User: A tyrosine sits on a strand of my target, near a loop containing an aspartate and a glycine. The protein is an ArnR1-like winged helix-turn-helix domain-containing protein from Nitrososphaera viennensis.

Target sequence: MFHSSDAMSSPETRIGYLARVMKVLIENDGITVTNLAMLSRTNHKRCNVLLARLEQRGFVKIRTKGKRRYVILTERGTTFARRVVEVSQLQFWLCA

Starting nanobody: EVQLVESGGGLVQAGGSLRLSCVASGIEFLSPHMAWYRQPPGNERDWVATINSVVELYADSVKGRFTVSRDNAKNTLYLQMNSLEPEDTATYYCWDPKKMIWGQGTLVTVSS

Folding the sequences together gives this model.
């Protein structure tokens, strides 16, 4: 017997994952990679893959202080993050 | 409407110092995570410093010369800029990432 909640627990899309990470970065500028992964409900490996891509495109800067790595959104990154979150929110129309 | 207002910019000789301030308008509080950016003439806005409850972080170009701080009792974010160089000439903005608002900017001109 299937319930509609099963569809709501389906694996997250790439845009949904990206939006979750972007929202955490907007709300927590200067967050550690560890806390970013934890709050975004992902793991270090997946998070680091995404961060490397974002850094390559100039969307984030990574700074090491002591034993920790911190993530800073750039101006380009902030604009990108806002657009991603907005697009992700608009996708919910398809369910209404 | 919440606005961020920077102040303290001006003309200063190389080697000099300035202290920038940023306050939120009305009864609003600055977010726990705040940052300073700068936009040199004809260039992109660049990250300068970030402060949150855990850490202060700086761009390599300003590390050791600039200090970000805040005074929660005054609801004010500060940027102390020492040993200023002509390359520091820019419009300086405070940024509240949680509220997604920029200040209007304050111009800093450093002459040689």
């Amino acid at each position: 017997m299937f319930h509609s909640s099963d569809a709501m627990s389906s694996p997250e899309t790439r845009i949904g994952y990206l939006a979750r990470v972007m929202k955490v970065l907007i709300e927590n500028d200067g967050i550690t990679v560890t806390n970013l992964a934890m709050l975004s409900r992902t793991n270090h490996k997946r998070c680091n893959v995404l961060l490397a891509r974002l850094e390559q495109r100039g969307f984030v800067k990574i700074r090491t202080k002591g034993k920790r790595r911190y993530v800073i959104l750039t101006e380009r990154g902030t604009t990108f993050a806002r657009r991603v979150v907005e697009v992700s929110q608009l996708q919910f129309w398809l369910c209404a | 409407e919440v606005q961020l207002v920077e102040s303290g910019g001006g003309l200063v000789q190389a080697g000099g110092s300035l202290r920038l301030s940023c306050v939120a308008s009305g009864i609003e509080f600055l977010s726990p995570h705040m940052a300073w950016y700068r936009q040199p003439p004809g260039n992109e806005r660049d990250w300068v410093a970030t402060i949150n409850s855990v850490v202060e972080l700086y761009a390599d170009s300003v590390k050791g010369r600039f200090t970000v701080s805040r005074d929660n009792a005054k609801n004010t974010l500060y940027l102390q800029m020492n040993s200023l160089e002509p390359e520091d000439t820019a419009t300086y903005y405070c940024w509240d990432p949680k509220k997604m608002i920029w200040g209007q900017g304050t111009l800093v001109t450093v002459s040689s």

How do they meet?

Reply: All structures and outcomes here are computed predictions, unconfirmed by experiment. Numbering runs sequentially along each chain, without an antibody scheme. The nanobody's CDR2 meets the target's tyrosine, Y70, its strand neighbors K65 and I72, and the loop at D29 and G30. CDR1 touches target N28, while CDR3 and the framework reach the helix carrying E75, T78 and R82.

User: What does N52L do in CDR2?

Reply: The variant is much less likely to bind, by the model. Binder N52 hydrogen-bonds to the backbone of target D29 and G30. Leucine's side chain cannot, which may explain why no reliable pose emerges.

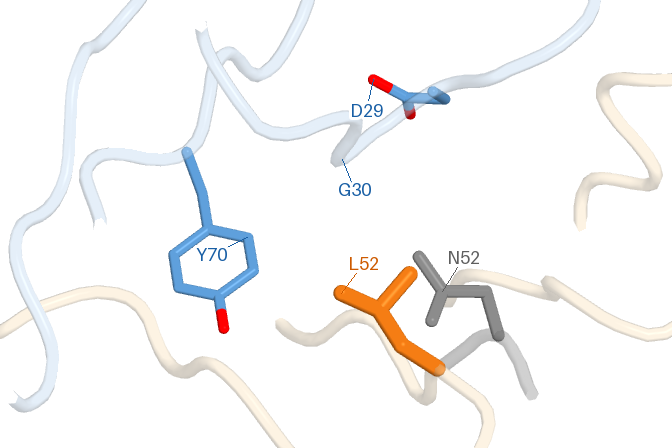
N52L near target D29, G30 and Y70, with the old side chain gray, the new orange and target residues blue. Each close-up shows one of several predicted models, with close polar atoms joined by dashes; some don't hold up in repeat predictions, and the text doesn't count them.

User: And T50K, also in CDR2?

Reply: Predicted binding becomes far less likely. Binder T50 rests against target I72, and a long, charged lysine probably suits that nonpolar contact poorly. Its placement is uncertain.

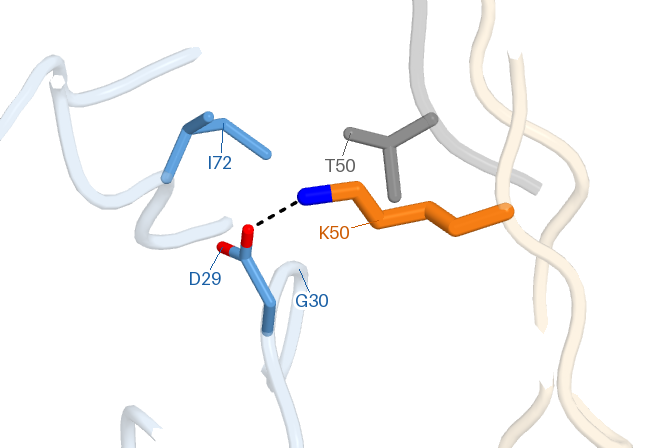
T50K beside target D29, G30 and I72.

User: What about E56K with L57P?

Reply: The model finds this pair much less likely to bind, with no dependable pose. Binder E56 makes a backbone hydrogen bond to target K65, and L57 lies against K65, Y70 and I72. Proline could distort that backbone and lysine could repel K65, but their effects cannot be separated.

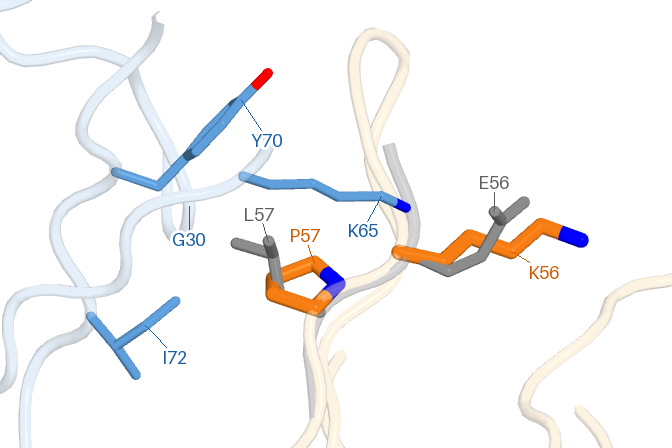
E56K and L57P overlaid on the earlier pose, near target G30, K65, Y70 and I72.

User: How does N52K fare?

Reply: Binding is far less likely in the prediction, and the pose is unresolved. Lysine can donate hydrogen bonds, but is probably too long to reproduce asparagine's bonds to the target loop.

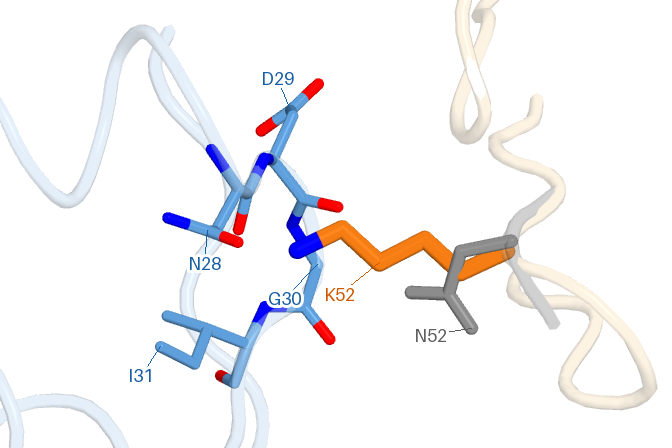
N52K overlaid on the earlier pose, near target N28, D29, G30 and I31.

User: What happens with H33A in CDR1?

Reply: It is more likely to bind, by the model, and becomes the current lead. Histidine touched target N28, whereas alanine contacts D29. Removing the ring may let the target loop settle more comfortably.

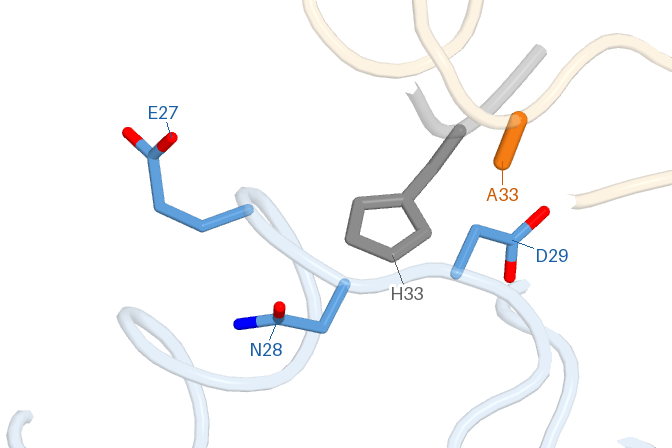
H33A beside target E27, N28 and D29.

User: And N52L with A33 in place?

Reply: The model rates it much less likely to bind than the current lead, again without a trustworthy pose. Alanine at 33 apparently cannot compensate for losing the hydrogen bonds to target D29 and G30.

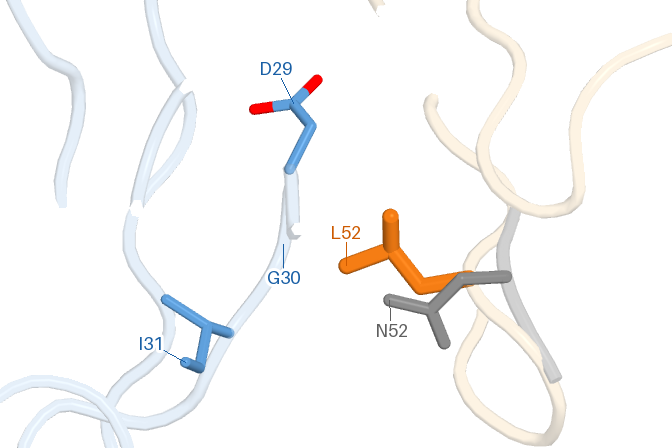
N52L overlaid on the earlier pose, near target D29, G30 and I31.

User: What does V55A do in CDR2?

Reply: It makes predicted binding far less likely. Binder V55 nestles against target K65 and Y70. Alanine plausibly covers too little of the lysine's hydrocarbon stem and the tyrosine ring, though no clear pose confirms this.

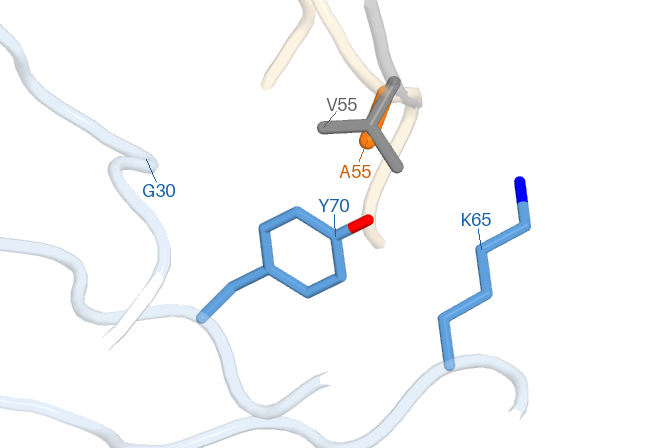
V55A overlaid on the earlier pose, near target G30, K65 and Y70.

User: And V54D next door?

Reply: This variant is more likely to bind, the model says, and takes over as current lead, keeping A33. Valine had no consistent target contact, while aspartate forms a salt bridge with target R68. Binder K98 also gains a contact with target E27. The charge pairing is a likely contributor.

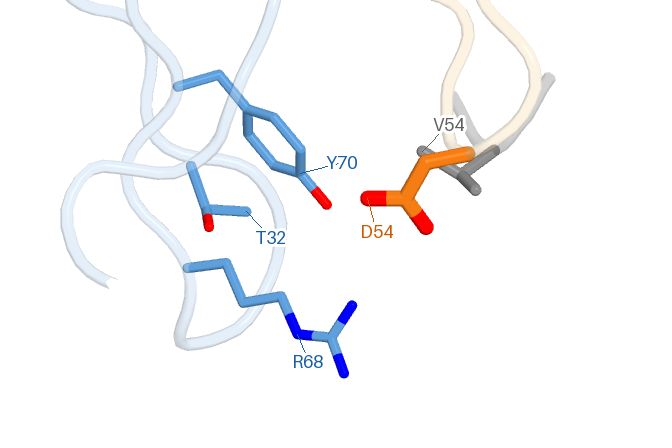
V54D beside target T32, R68 and Y70.

User: What about V55W?

Reply: By the model, it is much less likely to bind. Tryptophan probably crowds the space that valine fills against target K65 and Y70, and the complex has no settled arrangement.

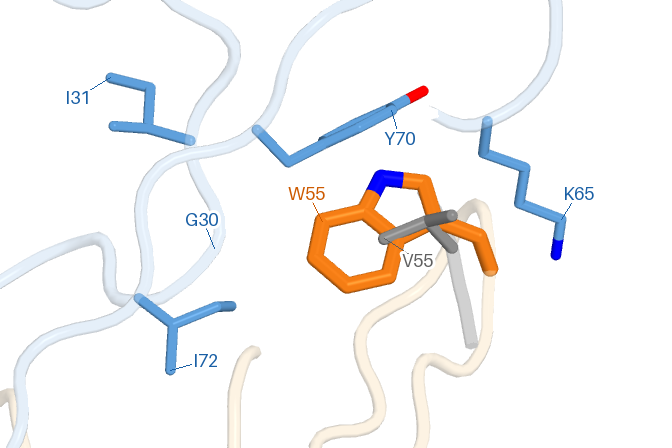
V55W beside target G30, I31, K65, Y70 and I72.

User: How does L57F fare in CDR2?

Reply: Binding comes out far less likely in the model, with no reliable pose. Phenylalanine is also hydrophobic, but its flat ring may fit target K65, Y70 and I72 less well than branched leucine.

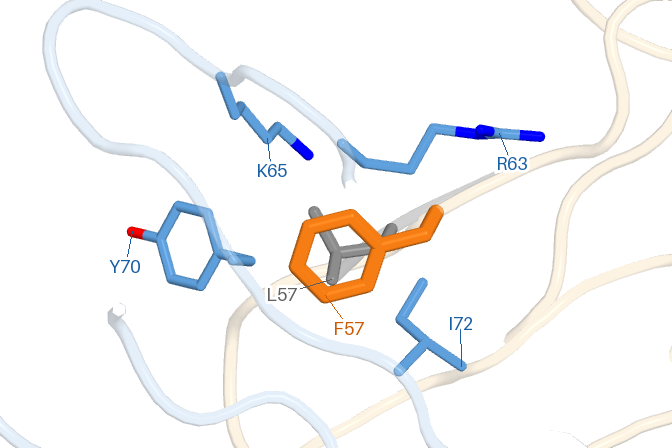
L57F beside target R63, K65, Y70 and I72.

User: What do K99V and M100Y do in CDR3?

Reply: The variant is about as likely to bind, by the model, so neither is kept. Binder position 99 makes no lasting contact either way. Y100 retains methionine's contacts with target T78 and R82 and adds a hydrogen bond to T79, while binder K98 loses target E27. These changes may offset each other.

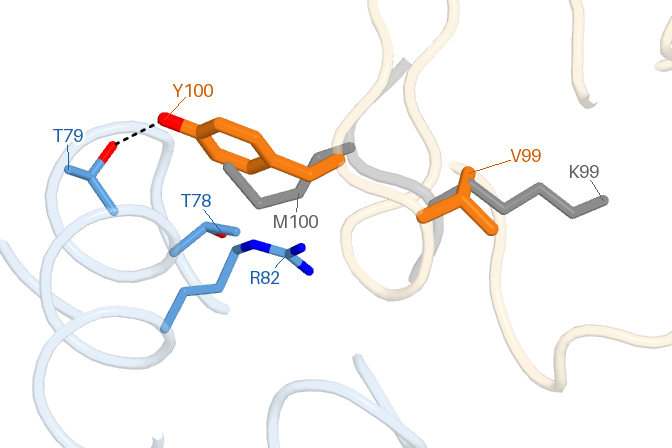
K99V and M100Y, with target T78, T79 and R82.

User: And N52Y with D54V?

Reply: Together they are predicted to be much less likely to bind, leaving the pose undetermined. They remove both the asparagine bonded to the target loop and the aspartate paired with target R68. Earlier results suggest position 52 matters more, but this variant cannot show that.

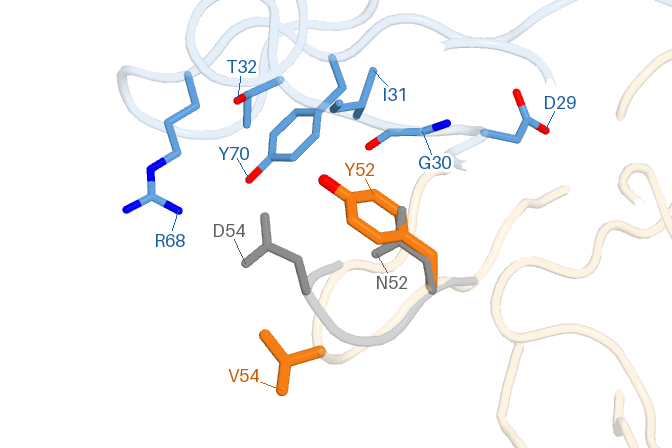
N52Y and D54V overlaid on the earlier pose, near target D29, G30, I31, T32, R68 and Y70.

User: What about V55W with K99E?

Reply: The model makes binding far less likely and finds no convincing pose. Binder K99 had no regular target contact. V55W did similarly alone, so crowding at target K65 and Y70 could suffice, and K99E's own effect is unknown.

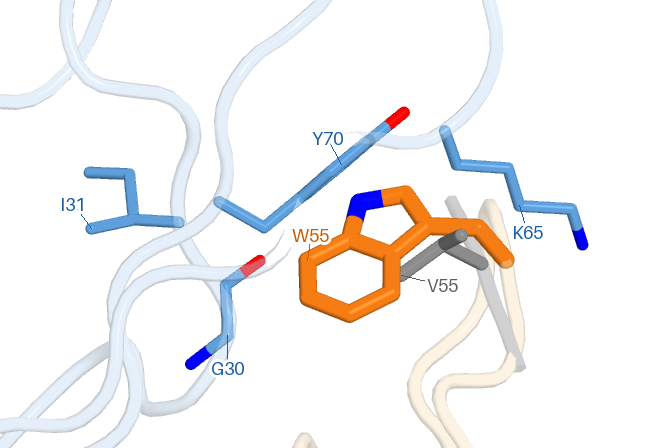
V55W overlaid on the earlier pose, near target G30, I31, K65 and Y70.

User: What does L57D do?

Reply: It is much less likely to bind, according to the model, and cannot be placed reliably. Although target K65 is positive, aspartate presumably sacrifices leucine's nonpolar contact with Y70 and I72 and is costly to bury.

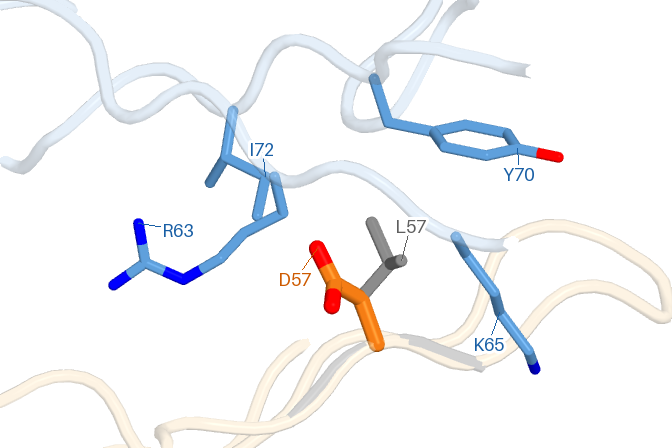
L57D overlaid on the earlier pose, near target R63, K65, Y70 and I72.

User: And V55L?

Reply: Predicted binding is far less likely here too, with an uncertain pose. Leucine adds just one carbon but branches farther out. Taken with alanine and tryptophan, this suggests that target K65 and Y70 select valine's size and shape.

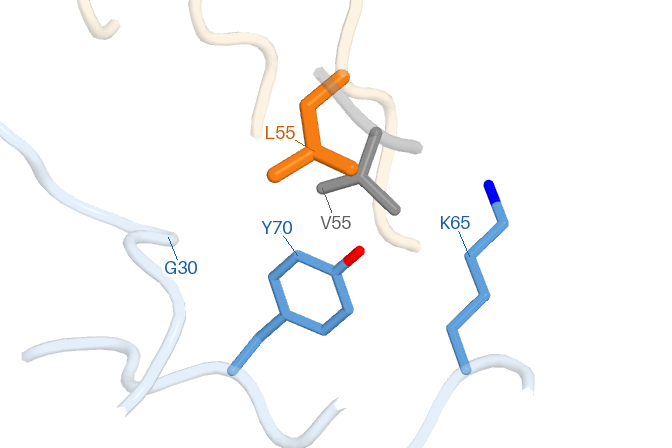
V55L beside target G30, K65 and Y70.

User: How does E28T in CDR1 fare with M100F?

Reply: The pair is more likely to bind, by the model, and joins A33 and D54 in the current lead. Binder position 28 has no stable contact before or after, and F100 meets target T78 and R82 as methionine did. Its ring may cover them better, but the contacts do not explain the gain, and neither substitution appears alone.

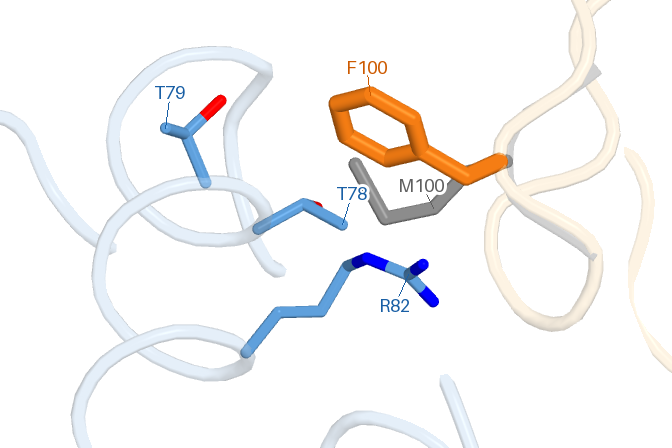
M100F beside target T78, T79 and R82.

User: What happens with A33Y?

Reply: The model judges it much less likely to bind, so A33 stays. Tyrosine trades alanine's contact with target D29 for N28, which histidine also touched. Both rings do worse than alanine, suggesting limited room beside this loop.

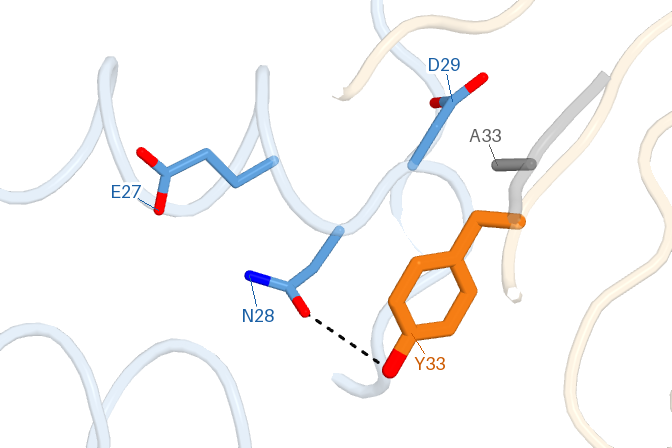
A33Y beside target E27, N28 and D29.

User: Which design is best overall?

Reply: The one carrying E28T, H33A, V54D and M100F. It is far more likely to bind than the start, by the model, although its predicted interface is only moderately confident.

Final sequence: EVQLVESGGGLVQAGGSLRLSCVASGITFLSPAMAWYRQPPGNERDWVATINSDVELYADSVKGRFTVSRDNAKNTLYLQMNSLEPEDTATYYCWDPKKFIWGQGTLVTVSS

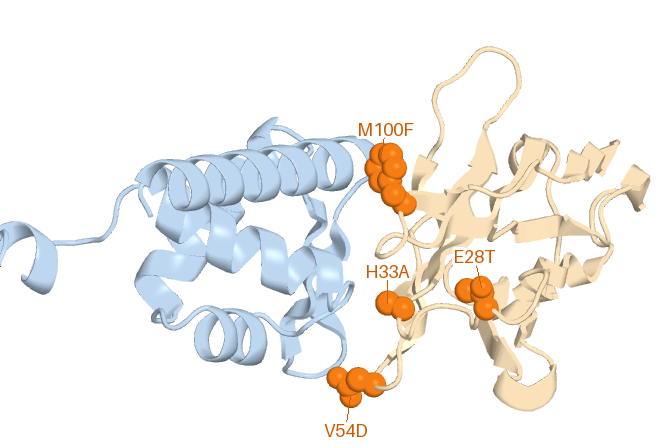
The final complex, with the target pale blue, the binder pale orange and side chains that differ from the start as orange spheres.

User: What does this target want from a binder?

Reply: The predictions favor a closely fitted CDR2. Binder N52 supplies a short amide for the backbone of target D29 and G30, V55 and L57 supply branched nonpolar side chains for the patch around Y70, and E56's backbone bonds to K65. Position 33 does best small. Aspartate is favored at 54, though its salt bridge to target R68 is not among the final design's consistent contacts.

On the target helix, binder W95 meets T78, and F100 meets T78 and R82, with phenylalanine's advantage seen only alongside T28. Binder R45 and W102 contact target E75, while W47 covers K61, R63 and I72, and P97 touches D29. Those five positions remain unvaried, so their preferences are unknown.

The predictions argue against lysine at 50, large rings at 33, replacing N52, resizing V55, and an aromatic or acidic side chain at 57.